# Mutating a nanobody against a bacterial phosphatidylethanolamine-binding protein

The target was a bacterial phosphatidylethanolamine-binding protein: MEAMKISSPAFAHNQQIPSRYTCDGDDINPPLHIENIPAGTKSLALIVEDPDAPSGLWVHWLLWNIAPHQAEIGENSSPKEAMAGRNDFRRTAYGGPCPPSGSHRYIFRLFALDRLLPLAGGSSKQQLEAAMEGHVLGSAQLIGLYSRQ

The starting binder was this nanobody, numbered sequentially: QVQLQESGGGLVQAGGSLRLSCAASGRTWSIRNMGWFRQAPGKEREFVAAIRLGNGSTYDADSVKGRFAISRDNAKNTVYLQMNSLKPEDTAVYYCAAMLGIGNPGAAEEYDYWGQGTQVTVSS

Every structure and binding outcome described here was computed, not measured.

## Candidate 1

The first candidate combined R to W at position 27, S to R at position 30 and D to W at position 112, and was predicted to bind much more weakly than the starting design. Originally, binder R27 and S30 in CDR1 rested against target W58, while binder D112 in CDR3 formed a salt bridge with target R91. The mutant could not be placed reliably. Losing the charge pair may have mattered, as may crowding around the target's tryptophan.

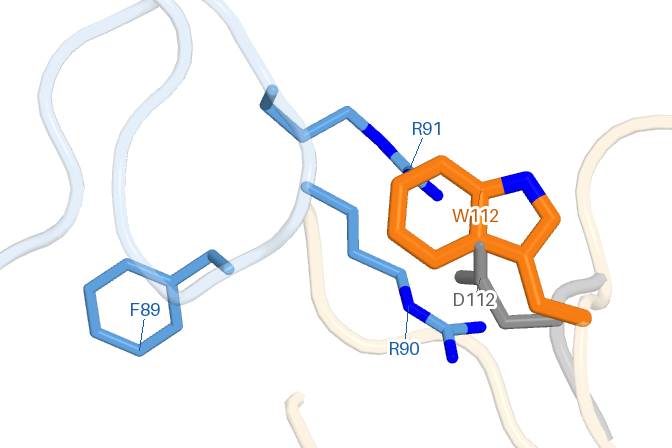
D to W at binder position 112, overlaid on the earlier pose, with the old side chain gray, the new one orange and target F89, R90 and R91 blue. Each close-up shows one of several predicted models, with close polar atoms joined by dashes; the text follows the consensus of the predictions, so the two can differ.

## Candidate 2

N to L at position 55, in CDR2, was predicted to be helpful. The asparagine had only grazed target C23, D24 and G25, whereas leucine settled against G25, and binder W29 gained contact with target S55. Glycine leaves its backbone exposed, which may have suited a nonpolar neighbor. This became the running best.

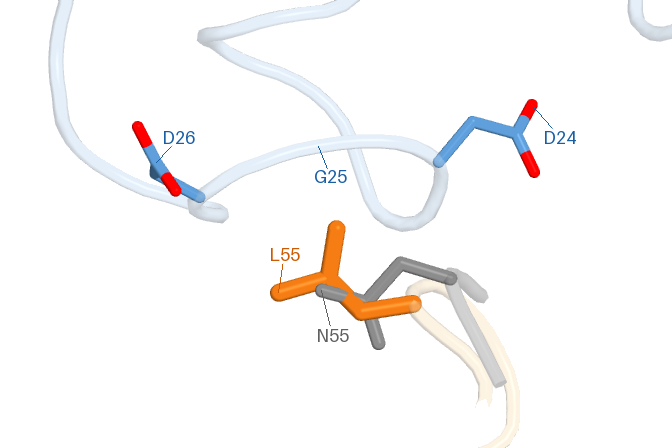
N to L at binder position 55, beside target D24, G25 and D26.

## Candidate 3

Together, S to T at position 30, G to A at position 54 and A to T at position 107 were predicted to be harmful. Binder T30 kept serine's contact with target W58 but not with F89. Binder A54 merely brushed the target, and position 107 made no consistent contact either way. Both contacts gained in candidate 2 disappeared, possibly explaining the decline.

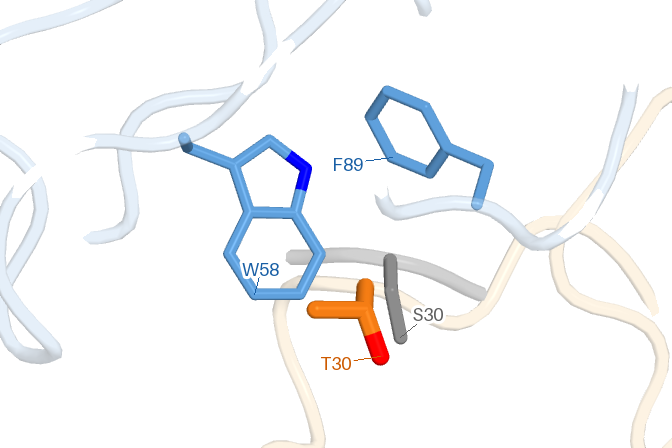
S to T at binder position 30, with target W58 and F89.

## Candidate 4

With L to R at position 55, L to F at position 100 and E to V at position 110, the nanobody was predicted to bind far more weakly. In the running best, binder L55 lay against target G25, binder L100 in CDR3 against target F89 and R90, and binder E110 lightly touched target R91. No dependable pose emerged to show which mutation mattered.

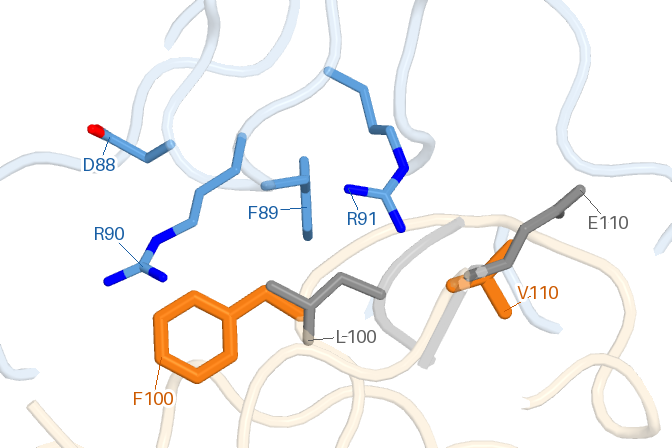
L to F at binder position 100 and E to V at position 110, near target F89, R90 and R91.

## Candidate 5

On its own, G to A at position 54 was predicted to be harmful. This CDR2 residue still skimmed target C23 and D24, and now R148 too, but binder L55 lost its packing against target G25. The added methyl group may have shifted the loop, which could also account for candidate 3.

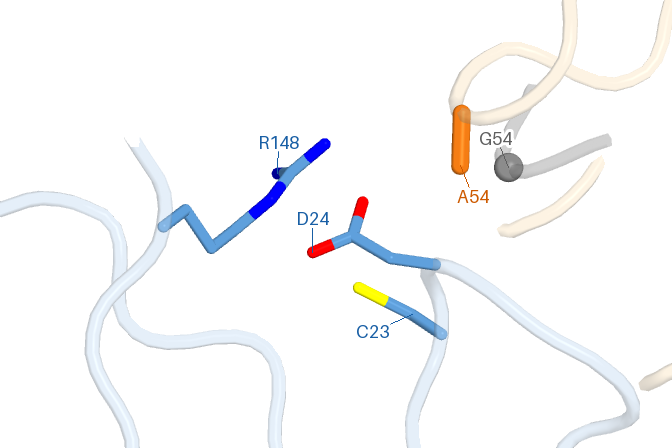
G to A at binder position 54, with target C23, D24 and R148.

## Candidate 6

G to F at position 54 was predicted to be very harmful. Glycine had sat at the edge of target C23 and D24, and with phenylalanine no reliable complex was found. Alongside the alanine result, this suggested that the position had little room or needed glycine's backbone flexibility.

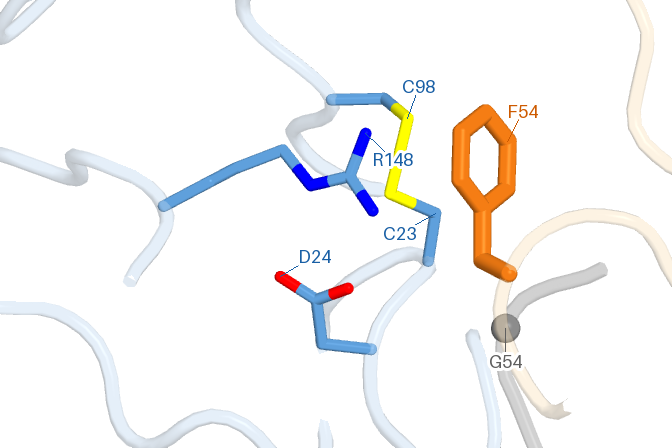
G to F at binder position 54, among target C23, D24, C98 and R148.

## Candidate 7

This candidate carried R to L at position 52, L to Y at position 100 and Y to F at position 113, and was predicted to bind much more weakly. Binder R52 in CDR2 had hydrogen-bonded to the backbone of target G25 and D26, and binder Y113 in CDR3 to target R90. Neither replacement side chain could make those bonds, and tyrosine added bulk beside target F89 and R90. The pose was too uncertain to separate these possible causes.

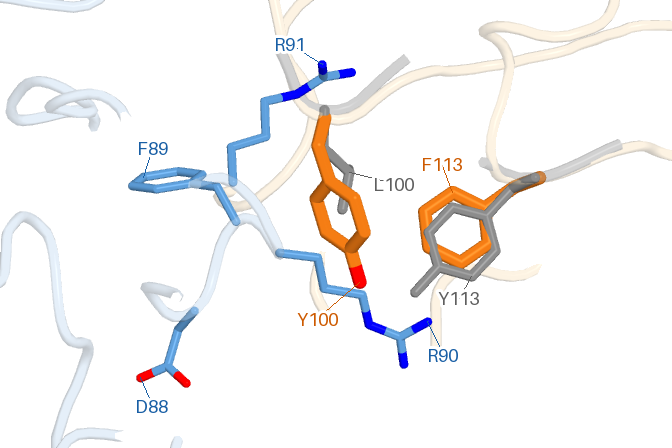
L to Y at binder position 100 and Y to F at position 113, near target F89, R90 and R91.

## Candidate 8

Changing S to E at position 30 was predicted to be severely harmful. Serine had fitted against target W58 and F89, and the mutant had no trustworthy pose. A longer, charged side chain was probably hard to accommodate beside these aromatic rings.

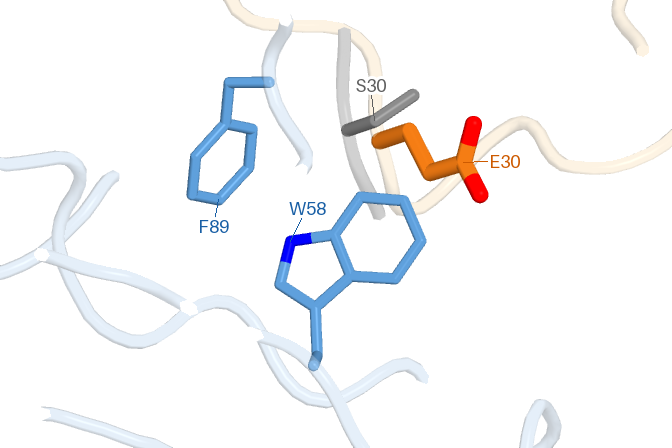
S to E at binder position 30, beside target W58 and F89.

## Candidate 9

S to G at position 30, L to I at position 100 and I to L at position 102 gave a nanobody predicted to bind far more weakly. Glycine removed the side chain that met target W58 and F89. The other mutations moved a branch point, at position 100 against target F89 and R90, and at position 102 just within reach of target D27. Shape may have mattered, but the uncertain pose left the cause open.

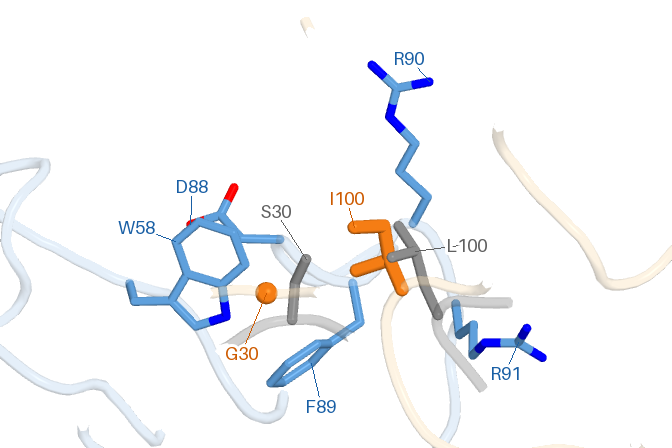
L to I at binder position 100 and S to G at position 30, with target W58, F89 and R90.

## Candidate 10

The combination of R to N at position 32, G to Q at position 101 and D to W at position 112 was predicted to be very harmful. Binder R32 in CDR1 had lain against target C23, D27 and F89, forming a salt bridge with D27 and a hydrogen bond to the target's G96 backbone. Binder G101 had only grazed target R91. No convincing pose remained, plausibly because the charges of binder R32 and D112 were both gone.

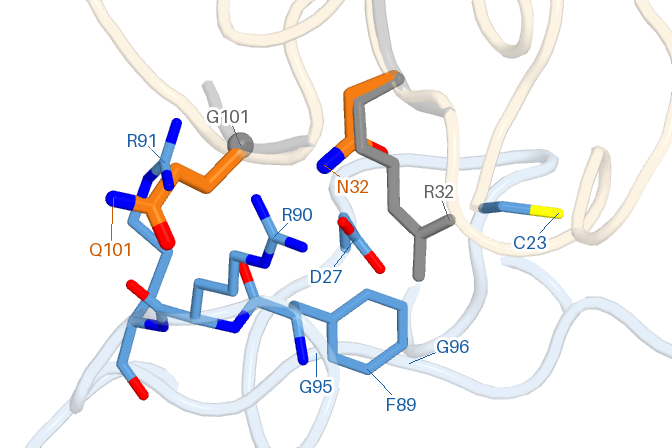
R to N at binder position 32 and G to Q at position 101, overlaid on the earlier pose near target D27, F89, R91 and G96.

## Candidate 11

After W to V at position 29, the nanobody was predicted to bind much more weakly. This CDR1 tryptophan had stretched across target P54, S55, W58, C98 and P100. Broad aromatic rings pack well against prolines, and valine, which yielded no reliable pose, was probably too small to cover the patch.

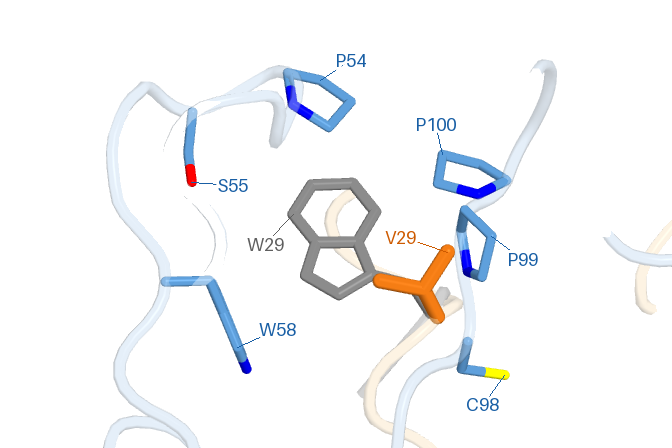
W to V at binder position 29, overlaid on the earlier pose near target P54, W58, C98 and P100.

## Candidate 12

With S to T at position 30, I to T at position 102 and G to D at position 103, the nanobody was predicted to bind much more tightly. Binder T102 nestled against target D27, which isoleucine had scarcely reached, and binder R52 gained a hydrogen bond to the target's C23 backbone. Binder T30 touched target W58 but no longer F89, binder W29 lost target S55, and binder position 103 still had no steady partner.

A small polar residue may have suited the acidic target D27, but no mutation was tested alone. All three were carried into the new running best.

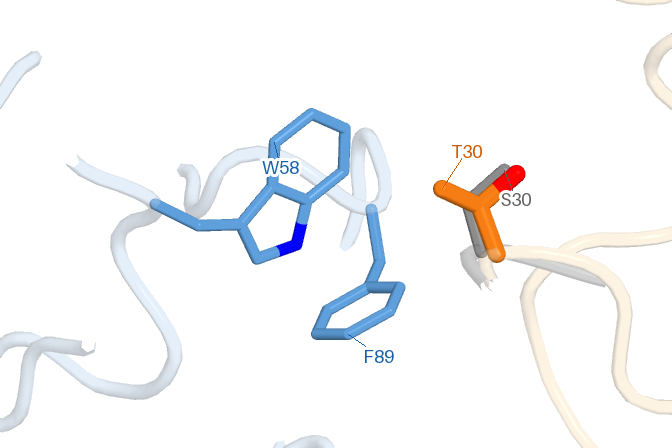
S to T at binder position 30, next to target W58 and F89.

## Candidate 13

Reverting L to N at position 55 was predicted to be harmful. Packing against target G25 gave way to glancing contact with target D24 and G25, supporting the lesson of candidate 2 in a new background.

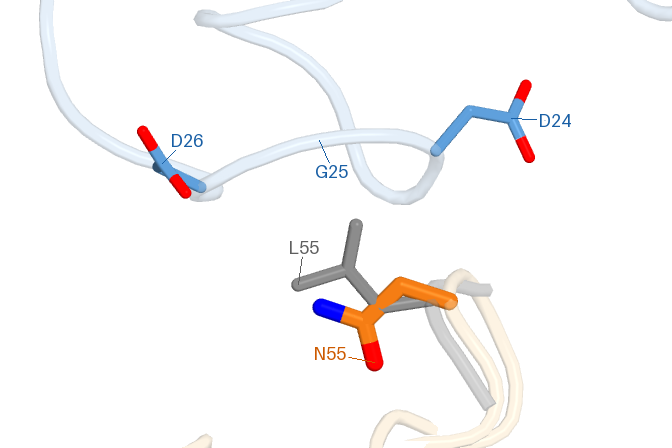
L to N at binder position 55, beside target D24, G25 and D26.

## Candidate 14

L to F at position 100, D to N at position 112 and Y to L at position 113 were jointly predicted to be very harmful. Binder F100 still met target F89 and R90 and added a backbone hydrogen bond to target R91. However, binder N112 lost the salt bridge to target R91, and binder L113 the hydrogen bond to target R90. Those losses seemed the likelier cause.

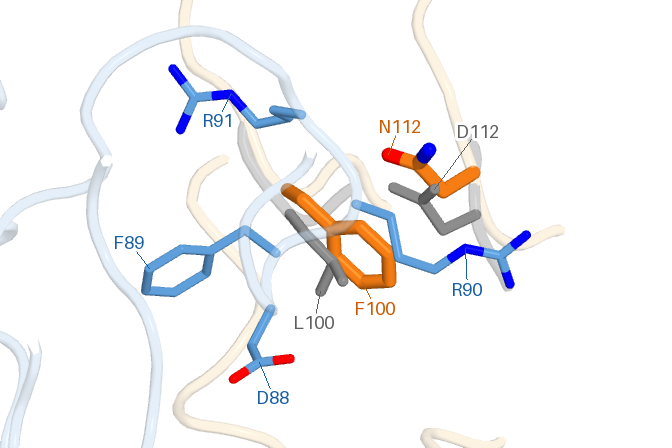
L to F at binder position 100 and D to N at position 112, with target F89, R90 and R91.

## Candidate 15

Y to Q at position 113 left the nanobody predicted to bind far more weakly. Tyrosine had hydrogen-bonded to target R90, which glutamine hardly touched, perhaps for lack of reach or rigidity. Binder R52 also lost its bond to target C23, and a new salt bridge from binder D103 to target R91 evidently did not compensate.

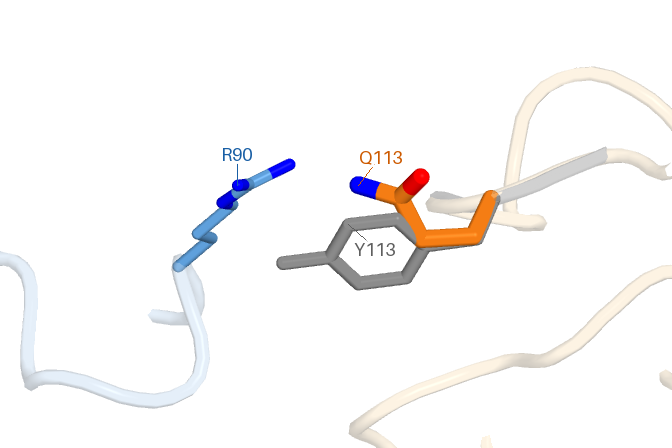
Y to Q at binder position 113, with target R90.

## What the predictions favored

The overall best was candidate 12, predicted to bind much more tightly than the starting design, with a confidently modelled interface. It carried binder T30, L55, T102 and D103.

Its sequence was: QVQLQESGGGLVQAGGSLRLSCAASGRTWTIRNMGWFRQAPGKEREFVAAIRLGLGSTYDADSVKGRFAISRDNAKNTVYLQMNSLKPEDTAVYYCAAMLGTDNPGAAEEYDYWGQGTQVTVSS

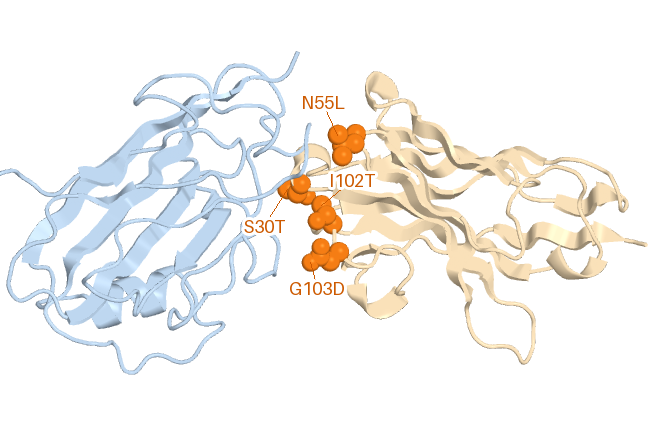
The final complex, with the target pale blue, the binder pale orange and side chains that differ from the start as orange spheres.

In CDR1, the predictions favored a broad aromatic at position 29 over target P54 and P100, and a small, uncharged serine or threonine at position 30 against target W58. The best design also kept binder R27 on that tryptophan and binder R32 paired with target D27. In CDR2, they favored glycine at position 54 and leucine at position 55 against target G25, with binder R52 bonding to the nearby target backbone.

In CDR3, the favored arrangement put binder L100 against target F89 and R90, binder T102 against target D27, acidic binder D112 opposite target R91, and binder Y113 within hydrogen-bonding reach of target R90. Binder positions 27, 32, 52, 100, 102 and 112 changed only in combinations, so their individual preferences were less certain.

The predictions argued most directly against shrinking binder W29, placing glutamate at position 30, enlarging binder G54, restoring asparagine at position 55 or trading binder Y113 for a side chain that could not hold target R90.